Q: The target is the nitrogenase-stabilizing/protective protein NifW from Bradyrhizobium diazoefficiens.

Target sequence: MISSSPATGILDRLGKASSAEEFFSLLGVEYDPKIVNVARLHILKRMGQYLAQEKFAGAAEPEIRTRCKAMLERAYGDFVASSPIDERVFKVLKDAVSDSKKAAAFVPLSELK

Starting antibody Fv, numbered sequentially along each chain: VH: QITLKESGPTLVKPTQTLTLTCTFSGFSLSKSGFEASWIRQPPGKALEWLASITPLGSTSNNPSLKSRLTVTKDTSKNQVVLTMTNMDPVDTATYYCARLTGGATGHKPFNVWGQGTLVTVSS VL: DIQMTQSPSSLSTSVGDRVTITCRASQGINDDLAWYQQKPGKAPKLLIYAADNLQSGVASRFSGSGSGTDFTFTISSLQPEDVATYFCQQSLSLRWTFGQGTKLEIK

Predicted complex (target, then binder):
């Protein structure tokens, strides 16, 4: 478990996370473990892209947490189907694996700050 | 198959609060794998994103309008509701609700739109 | 905010002609770019996503290309039903922004 002092902010804790599941836990986002198990690299890559676009200077901790939660939900939402989830989730995950093979290696969240 | 329909007042006086409802058909918000958004278009002008609500209920608002906007979701009625306070004539626009889908690479196009409702703000 | 600038603002051309519209982002947006068609009095319709992917059900005469900051939308052979305004949209930032639009007319 990462050490958290009362003064440690959510961005610092996310930067020290050792797994995709820890992001979901830290931000209080529910997820289907089957989806995260297959799509974790894509979810983390997209989360990192969102974080790179955000300016948090001057924002209060509750606002930062809320925005990070929305980022994770949006990244995860790419893989949640609106109908028979197996077929749509499978297609989305298959495309994500193909893109991951083409793209550079996973970029840790800490490298995007 | 999936359709969205905006409903609410078409004429609002300055300072009043606008409430618009987007009703989904052919899809259940309780099983939603997509994000719902409100987008407006003043006559003859560009589209402007207003606010979104994720499948899990988190919201994000356009910072230039943040304090004026509230988005809520009622999954039992299959509805997403926009509330916009302190309306002004410059807020006259066609208001759309739209469904956002990301695809495998995380792209977020609006692939299903409602027909839109023109809201006129005048005394 | 990421500003999206379209060019030209309007275009008048003939049926059968090739149409090219450009969109420039104020900063790099990778391939997170979509193109929409909007006919008068109607909602926008998604044509192209991820810069160059044709949306299901969209005619093959429509295409997109580009990455980074410079993007191009093309109609290979203009048809009468293509009279509309066309918009680009970036989706890399959480604050989505749209281009001002290009009004396409037939001579």
């Amino acid at each position: 478990m990462i050490s958290s002092s009362p003064a440690t902010g959510i961005l610092d804790r996310l930067g020290k996370a050792s797994s995709a599941e820890e992001f979901f836990s830290l931000l209080g986002v529910e997820y289907d473990p089957k989806i995260v198990n297959v799509a974790r690299l894509h979810i983390l890559k997209r989360m990192g892209q969102y974080l790179a676009q955000e300016k948090f200077a001057g924002a209060a901790e509750p606002e930062i947490r809320t925005r990070c939660k929305a980022m994770l939900e949006r990244a995860y939402g790419d893989f949640v189907a609106s109908s028979p989830i197996d077929e749509r989730v499978f297609k989305v995950l298959k495309d994500a694996v193909s893109d991951s093979k083409k793209a550079a290696a996973f970029v840790p969240l800490s490298e995007l700050k | 198959q999936i359709t969205l329909k905006e409903s609410g007042p078409t004429l609002v006086k300055p300072t009043q609060t606008l409430t618009l409802t987007c009703t989904f058909s052919g899809f259940s918000l309780s099983k939603s794998g997509f994000e719902a958004s409100w987008i407006r278009q003043p006559p003859g002008k560009a589209l402007e994103w207003l606010a979104s609500i994720t499948p899990l209920g988190s919201t994000s608002n356009n910072p230039s309008l943040k304090s004026r906007l509230t988005v809520t979701k009622d999954t039992s009625k299959n509805q997403v509701v926009l509330t916009m306070t302190n309306m002004d004539p410059v807020d006259t626009a066609t208001y759309y609700c739209a469904r956002l889908t990301g695809g495998a690479t995380g792209h977020k196009p609006f692939n299903v739109w409602g027909q839109g409702t023109l809201v006129t703000v005048s005394s | 905010d990421i500003q999206m600038t379209q060019s030209p603002s309007s275009l008048s051309t003939s049926v059968g002609d090739r149409v090219t519209i450009t969109c420039r982002a104020s900063q790099g947006i990778n391939d997170d770019l979509a193109w929409y068609q909007q006919k008068p009095g109607k909602a926008p319709k998604l044509l192209i996503y991820a810069a160059d992917n044709l949306q299901s059900g969209v005619a093959s005469r429509f295409s997109g290309s580009g990455s980074g900051t410079d993007f191009t939308f093309t109609i290979s052979s203009l048809q009468p039903e293509d009279v509309a305004t066309y918009f680009c949209q970036q989706s890399l930032s959480l604050r989505w922004t749209f281009g001002q639009g290009t009004k396409l007319e037939i001579k």

A: All structures and effects discussed here come from computation, not from experiment.

Q: What happens with heavy G33S in CDR-H1 and heavy T105H in CDR-H3?

A: The starting design has no reliable predicted pose, so none of its residues can be assigned contacts. The pair leaves the prediction about the same, and the start remains the working design. Adding a hydroxyl at one site and an imidazole ring at the other does not settle the pose.

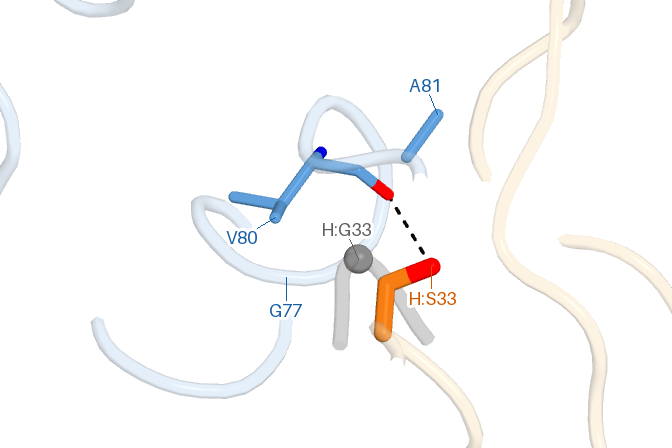
Heavy G33S is shown with target G77, V80 and A81, with the old side chain gray, the new one orange and the target residues blue. Here and below, any dashes link polar atoms that lie close in one sampled model; a bond that most other predictions lack is treated as absent in the text.

Q: What about heavy G106S alone?

A: This CDR-H3 glycine has no known partner. The predicted effect is negative, and the variant is dropped. Serine restricts the backbone more than glycine does, but the pose is still too uncertain to explain the result.

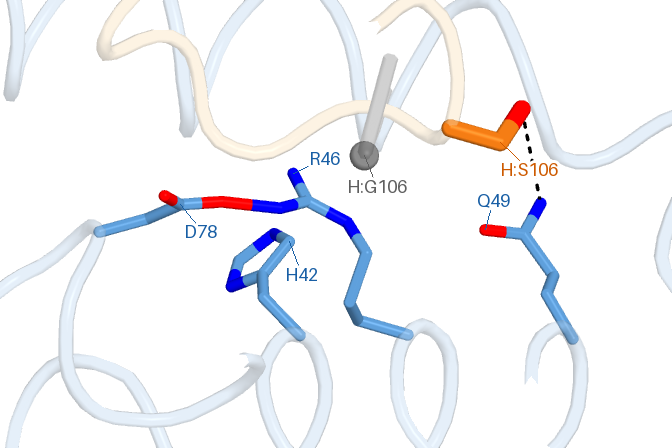
Heavy G106S is shown with target H42, R46, Q49 and D78.

Q: And heavy S52Q with heavy T105L?

A: Both replace small hydroxyl residues, in CDR-H2 and CDR-H3, whose contacts are unknown. By the model, this variant is less likely to bind than the start. It has no dependable placement, and the effects of the longer glutamine and the hydrophobic leucine cannot be separated.

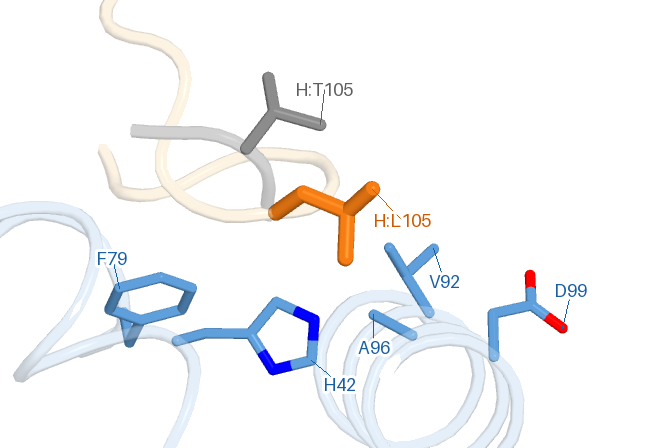
Heavy T105L appears with target H42, F79, V92, A96 and D99.

Q: How does heavy T105D fare with light L94M?

A: Neither the threonine nor the CDR-L3 leucine has defined contacts. The result is a predicted loss, so the start stays. The pair adds a negative charge and a more flexible hydrophobic chain, but yields no trustworthy pose to show which matters.

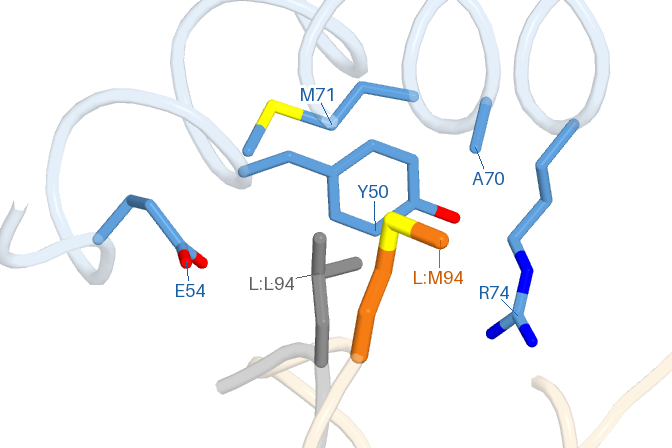
Light L94M is drawn with target Y50, E54, A70, M71 and R74.

Q: What do heavy G106K and heavy K108V do?

A: They move a positive charge between CDR-H3 positions with no established partners. The predicted effect is negative, and neither is kept. The placement remains unresolved, leaving the cause open.

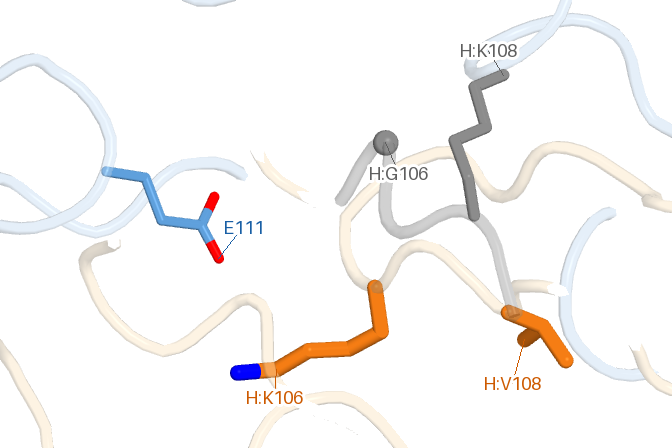
Heavy G106K and K108V are shown with target E111, with the old binder laid onto the new pose.

Q: What about heavy G103S with light L92F?

A: The old residues sit in CDR-H3 and CDR-L3, again without assignable contacts. The prediction hardly moves, and the start is retained. The added hydroxyl and aromatic ring bring no convincing pose.

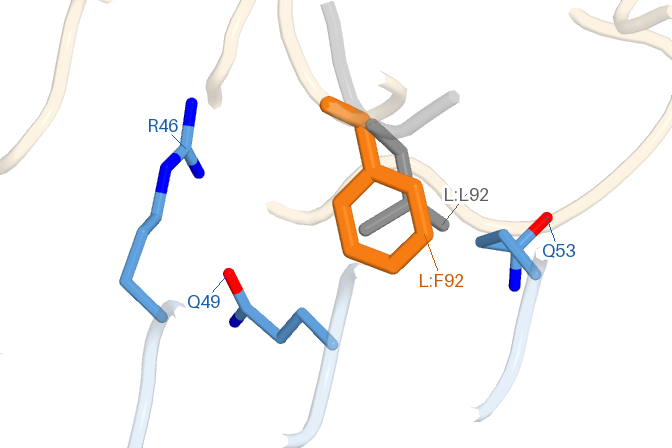
Light L92F appears with target R46, Q49 and Q53.

Q: And heavy T54N with light N30L?

A: What these polar residues of CDR-H2 and CDR-L1 touch is unknown. The variant shows a predicted loss and is set aside. With the complex still poorly defined, neither the new amide nor the new hydrophobic group can be blamed.

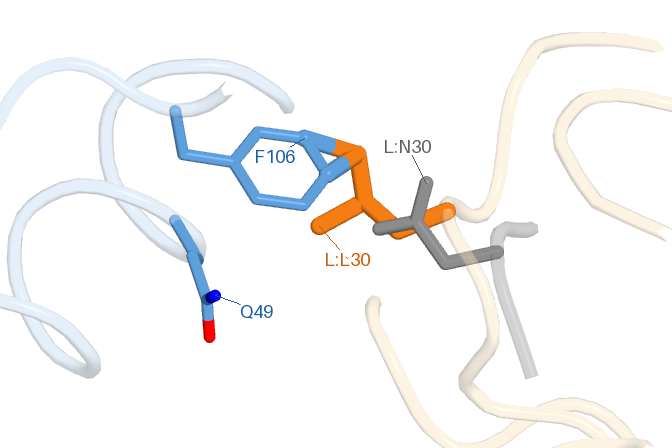
Light N30L is shown with target Q49 and F106.

Q: What comes of heavy G102L with heavy G106S?

A: Both replace CDR-H3 glycines that have no defined contacts. The predicted effect is positive, and this becomes the working design. A credible pose emerges, with heavy L102 resting against target G77 and D78, and heavy S106 against target R46. Since G106S alone is unfavorable, the leucine probably drives the gain, at least alongside that serine. Target G77 has no side chain, which may leave a patch of helix for leucine to cover.

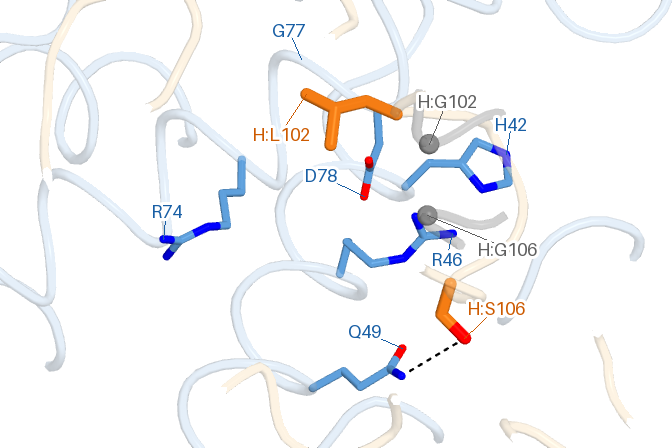
Heavy G102L and G106S are drawn with target H42, R46, Q49, R74, G77 and D78.

Q: How about heavy L56K with light R95Y?

A: Heavy L56 in CDR-H2 lies against target E73, while light R95 in CDR-L3 has no lasting contact. The predicted effect is neutral, so neither is adopted. In a shifted pose, the lysine touches target E73 and Y76 and hydrogen-bonds to the backbone of target E30. The tyrosine hydrogen-bonds to target E54 and R67, and heavy K66 forms a salt bridge with target E63. However, heavy G103 loses its backbone bond to target R46, so gains and losses may cancel.

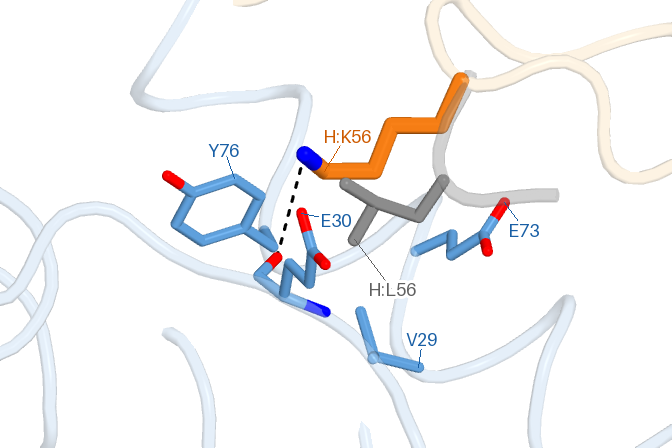
Heavy L56K appears with target V29, E30, E73 and Y76.

Q: What does heavy A104P do?

A: This CDR-H3 alanine hydrogen-bonds to target R46 through its backbone. Proline brings a predicted gain and joins the working design. It preserves that bond and adds contact with target F79. Its ring probably holds the loop in a suitable shape while offering nonpolar surface to the phenylalanine.

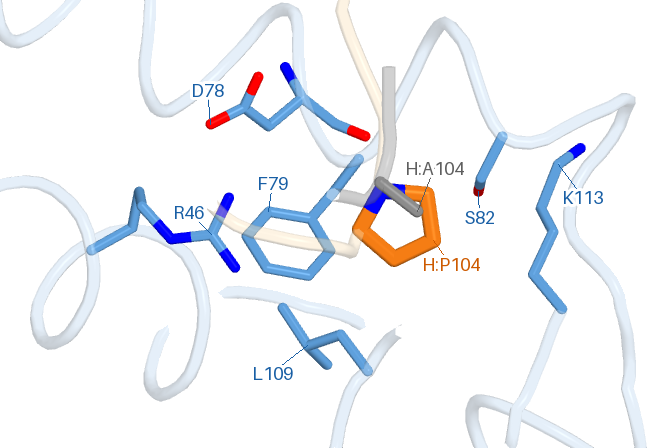
Heavy A104P is shown with target residues including R46, D78, F79 and S82.

Q: And heavy P55F together with light L94M?

A: Heavy P55 in CDR-H2 makes no consistent contact, and light L94 sits against target Y50 and R74. The predicted gain is large, and both mutations are carried forward. The phenylalanine meets target Y76 and G77, while the methionine keeps the leucine's partners. Heavy L56 now also reaches target Y76, and heavy L102 reaches target R74. An aromatic ring covering the helix beside a tyrosine is a plausible reason, but neither mutation is tested alone, so the credit belongs to the pair.

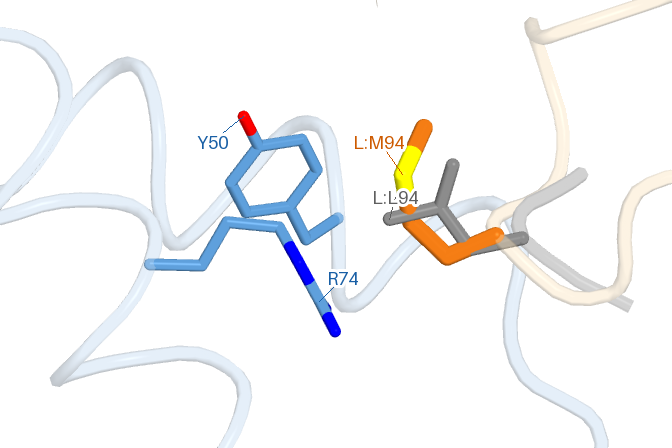
Light L94M is drawn with target Y50 and R74.

Q: What happens with heavy G33A and heavy L102G?

A: Heavy G33 only grazes target G77 and S82, whereas heavy L102 lies across target R74, G77 and D78. By the model, the variant is far less likely to bind than the working design, and it is discarded. The alanine contacts target G77 and V80, but the new glycine has no stable partner. Despite some new contacts elsewhere, heavy G103 loses its bond to target R46 and heavy L56 leaves target Y76. Removing the leucine may both open a gap and loosen the loop.

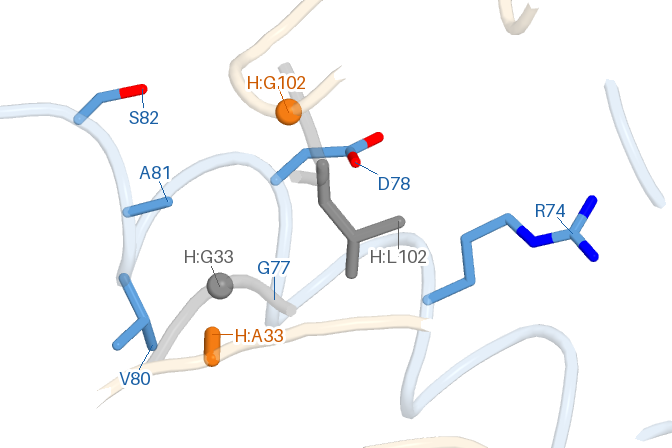
Heavy G33A and L102G appear with target R74, G77, D78, V80, A81 and S82.

Q: What about heavy G33A by itself?

A: It replaces the same glycine at the edge of target G77 and S82. The prediction is essentially unchanged, so glycine stays. Alanine again meets target G77 and V80, but heavy L102 loses touch with target R74 and D78, suggesting a trade of contacts. This points to L102G as the main cause of the preceding loss.

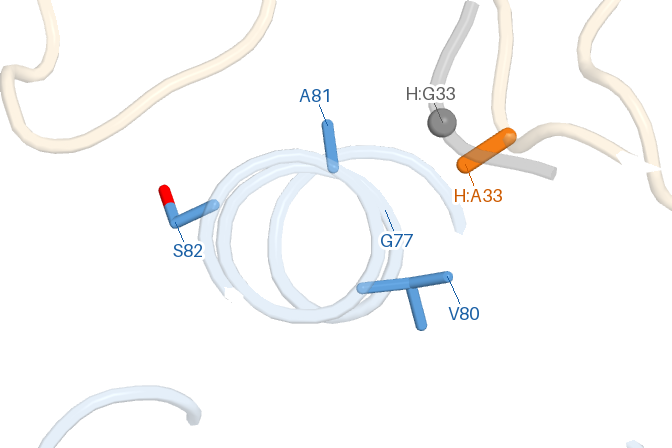
Heavy G33A is shown with target G77, V80, A81 and S82.

Q: How does heavy G103N fare?

A: The glycine's backbone hydrogen-bonds to target R46 and D78. There is no clear predicted gain or loss, and the working design stands. Asparagine retains only the bond to D78, while heavy S60 gains one to target R74, perhaps in compensation. The new amide finds no evident partner.

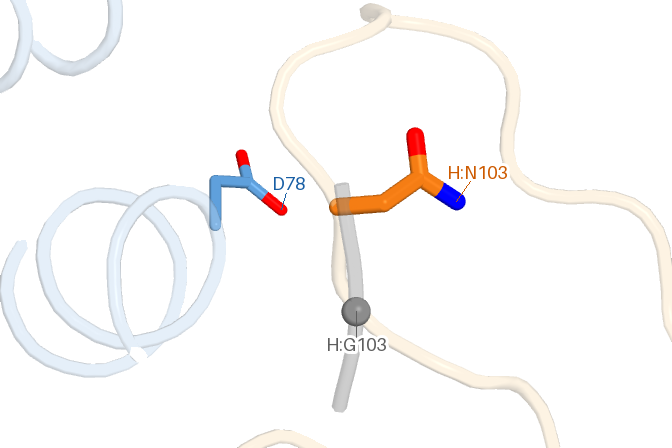
Heavy G103N is drawn with target D78.

Q: And heavy T105G?

A: The threonine makes a backbone hydrogen bond to target R46. The predicted effect is negative, so threonine is kept. Glycine holds no persistent contact, and heavy G103 also lets go of target R46. Extra flexibility probably disorders this stretch of backbone, and a new salt bridge from light R95 to target E54 apparently cannot make up for it.

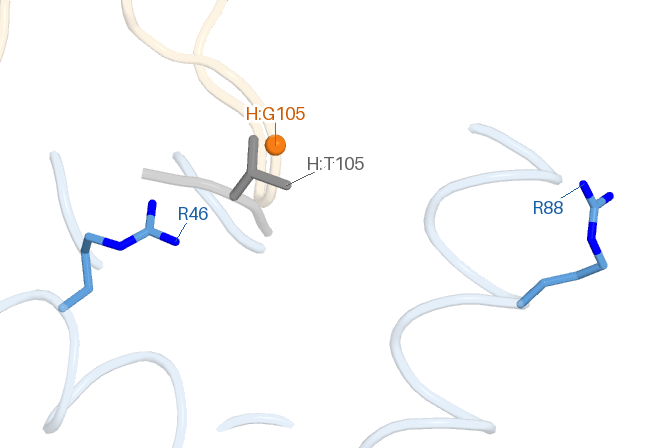
Heavy T105G appears with target R46 and R88.

Q: What about heavy L102G with heavy P104D?

A: The leucine covers target R74, G77 and D78, and the proline's backbone bonds to target R46. The model finds this variant about as likely to bind as the working design, which stays. The pose shifts: the glycine just brushes target D78 and K91, the aspartate forms a salt bridge with K91, and heavy I2 and F27 reach target I85. This different arrangement may offset the missing leucine, whose value therefore seems to depend on the pose.

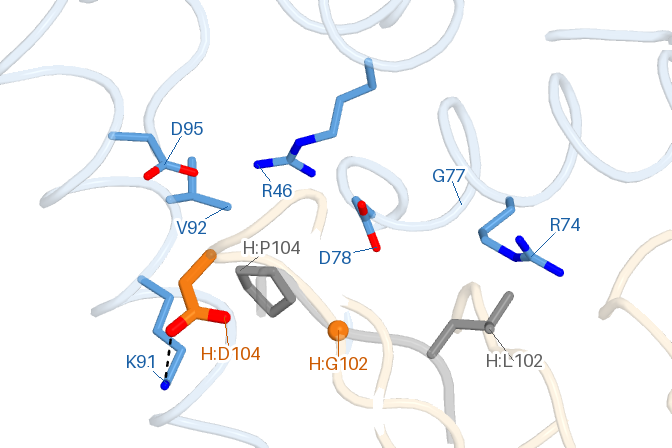
Heavy L102G and P104D are shown with target residues including R46, R74, G77, D78 and K91.

Q: What do heavy G33L and heavy S60I do?

A: Heavy G33 skims target G77 and S82, and heavy S60 in CDR-H2 lightly touches target A70 and R74. The predicted effect is neutral, and neither is kept. Leucine contacts target V80 and A81, and isoleucine contacts target T66, R67 and A70. Meanwhile heavy L56 leaves target Y76, heavy L102 leaves target R74, and heavy S58 loses its backbone bond to target E73. The added bulk seems to displace existing contacts as it makes new ones.

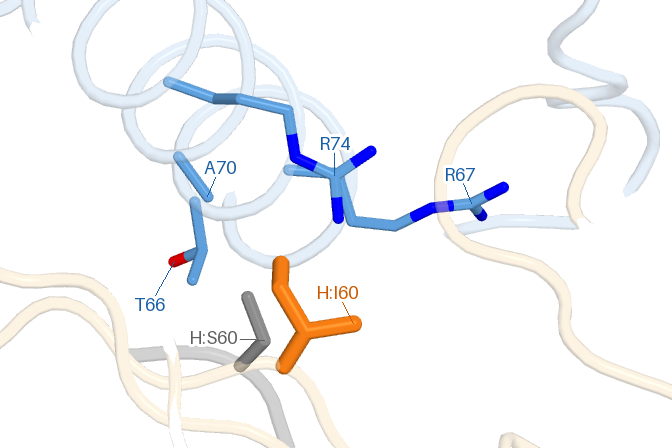
Heavy S60I is drawn with target T66, R67, A70 and R74.

Q: Which design is best overall?

A: It is the one carrying heavy P55F, G102L, A104P and G106S with light L94M. By the model, it is far more likely to bind than the start, and its interface is predicted with confidence.

Its sequence is: VH: QITLKESGPTLVKPTQTLTLTCTFSGFSLSKSGFEASWIRQPPGKALEWLASITFLGSTSNNPSLKSRLTVTKDTSKNQVVLTMTNMDPVDTATYYCARLTLGPTSHKPFNVWGQGTLVTVSS VL: DIQMTQSPSSLSTSVGDRVTITCRASQGINDDLAWYQQKPGKAPKLLIYAADNLQSGVASRFSGSGSGTDFTFTISSLQPEDVATYFCQQSLSMRWTFGQGTKLEIK

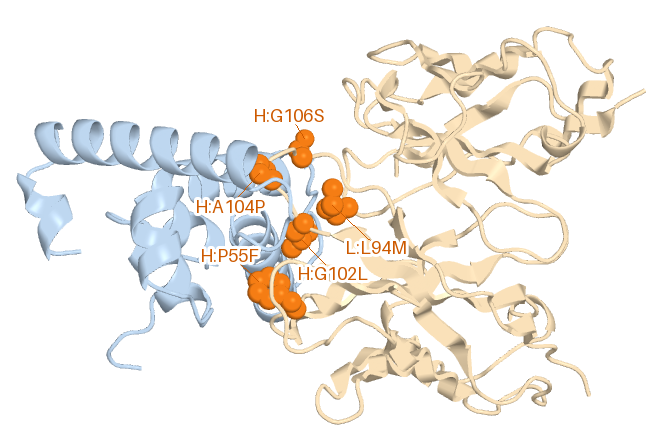
The whole final complex is shown with the target pale blue, the binder pale orange and the side chains that differ from the start as orange spheres.

Q: What does this target want from a binder?

A: The predictions favor hydrophobic cover on the target helix from E73 to D78, with an aromatic ring at heavy 55 and leucines at heavy 56 and 102. Light M94 adds a flexible nonpolar chain against target Y50 and R74. Polar partners meet the helix's charges: heavy T54 and S58 hydrogen-bond to target E73, heavy E35 pairs with target R74, and heavy K108 with target D78.

They also favor a restrained CDR-H3 that presents the backbone of heavy 103 to 105 to target R46, with proline at 104 and threonine at 105. They argue against glycine at heavy 105, and at heavy 102 in this pose. Extra bulk at heavy 33 and 60, or new polar contacts from heavy 56 and light 95, bring no predicted gain in the combinations tried, probably because other contacts are given up in exchange.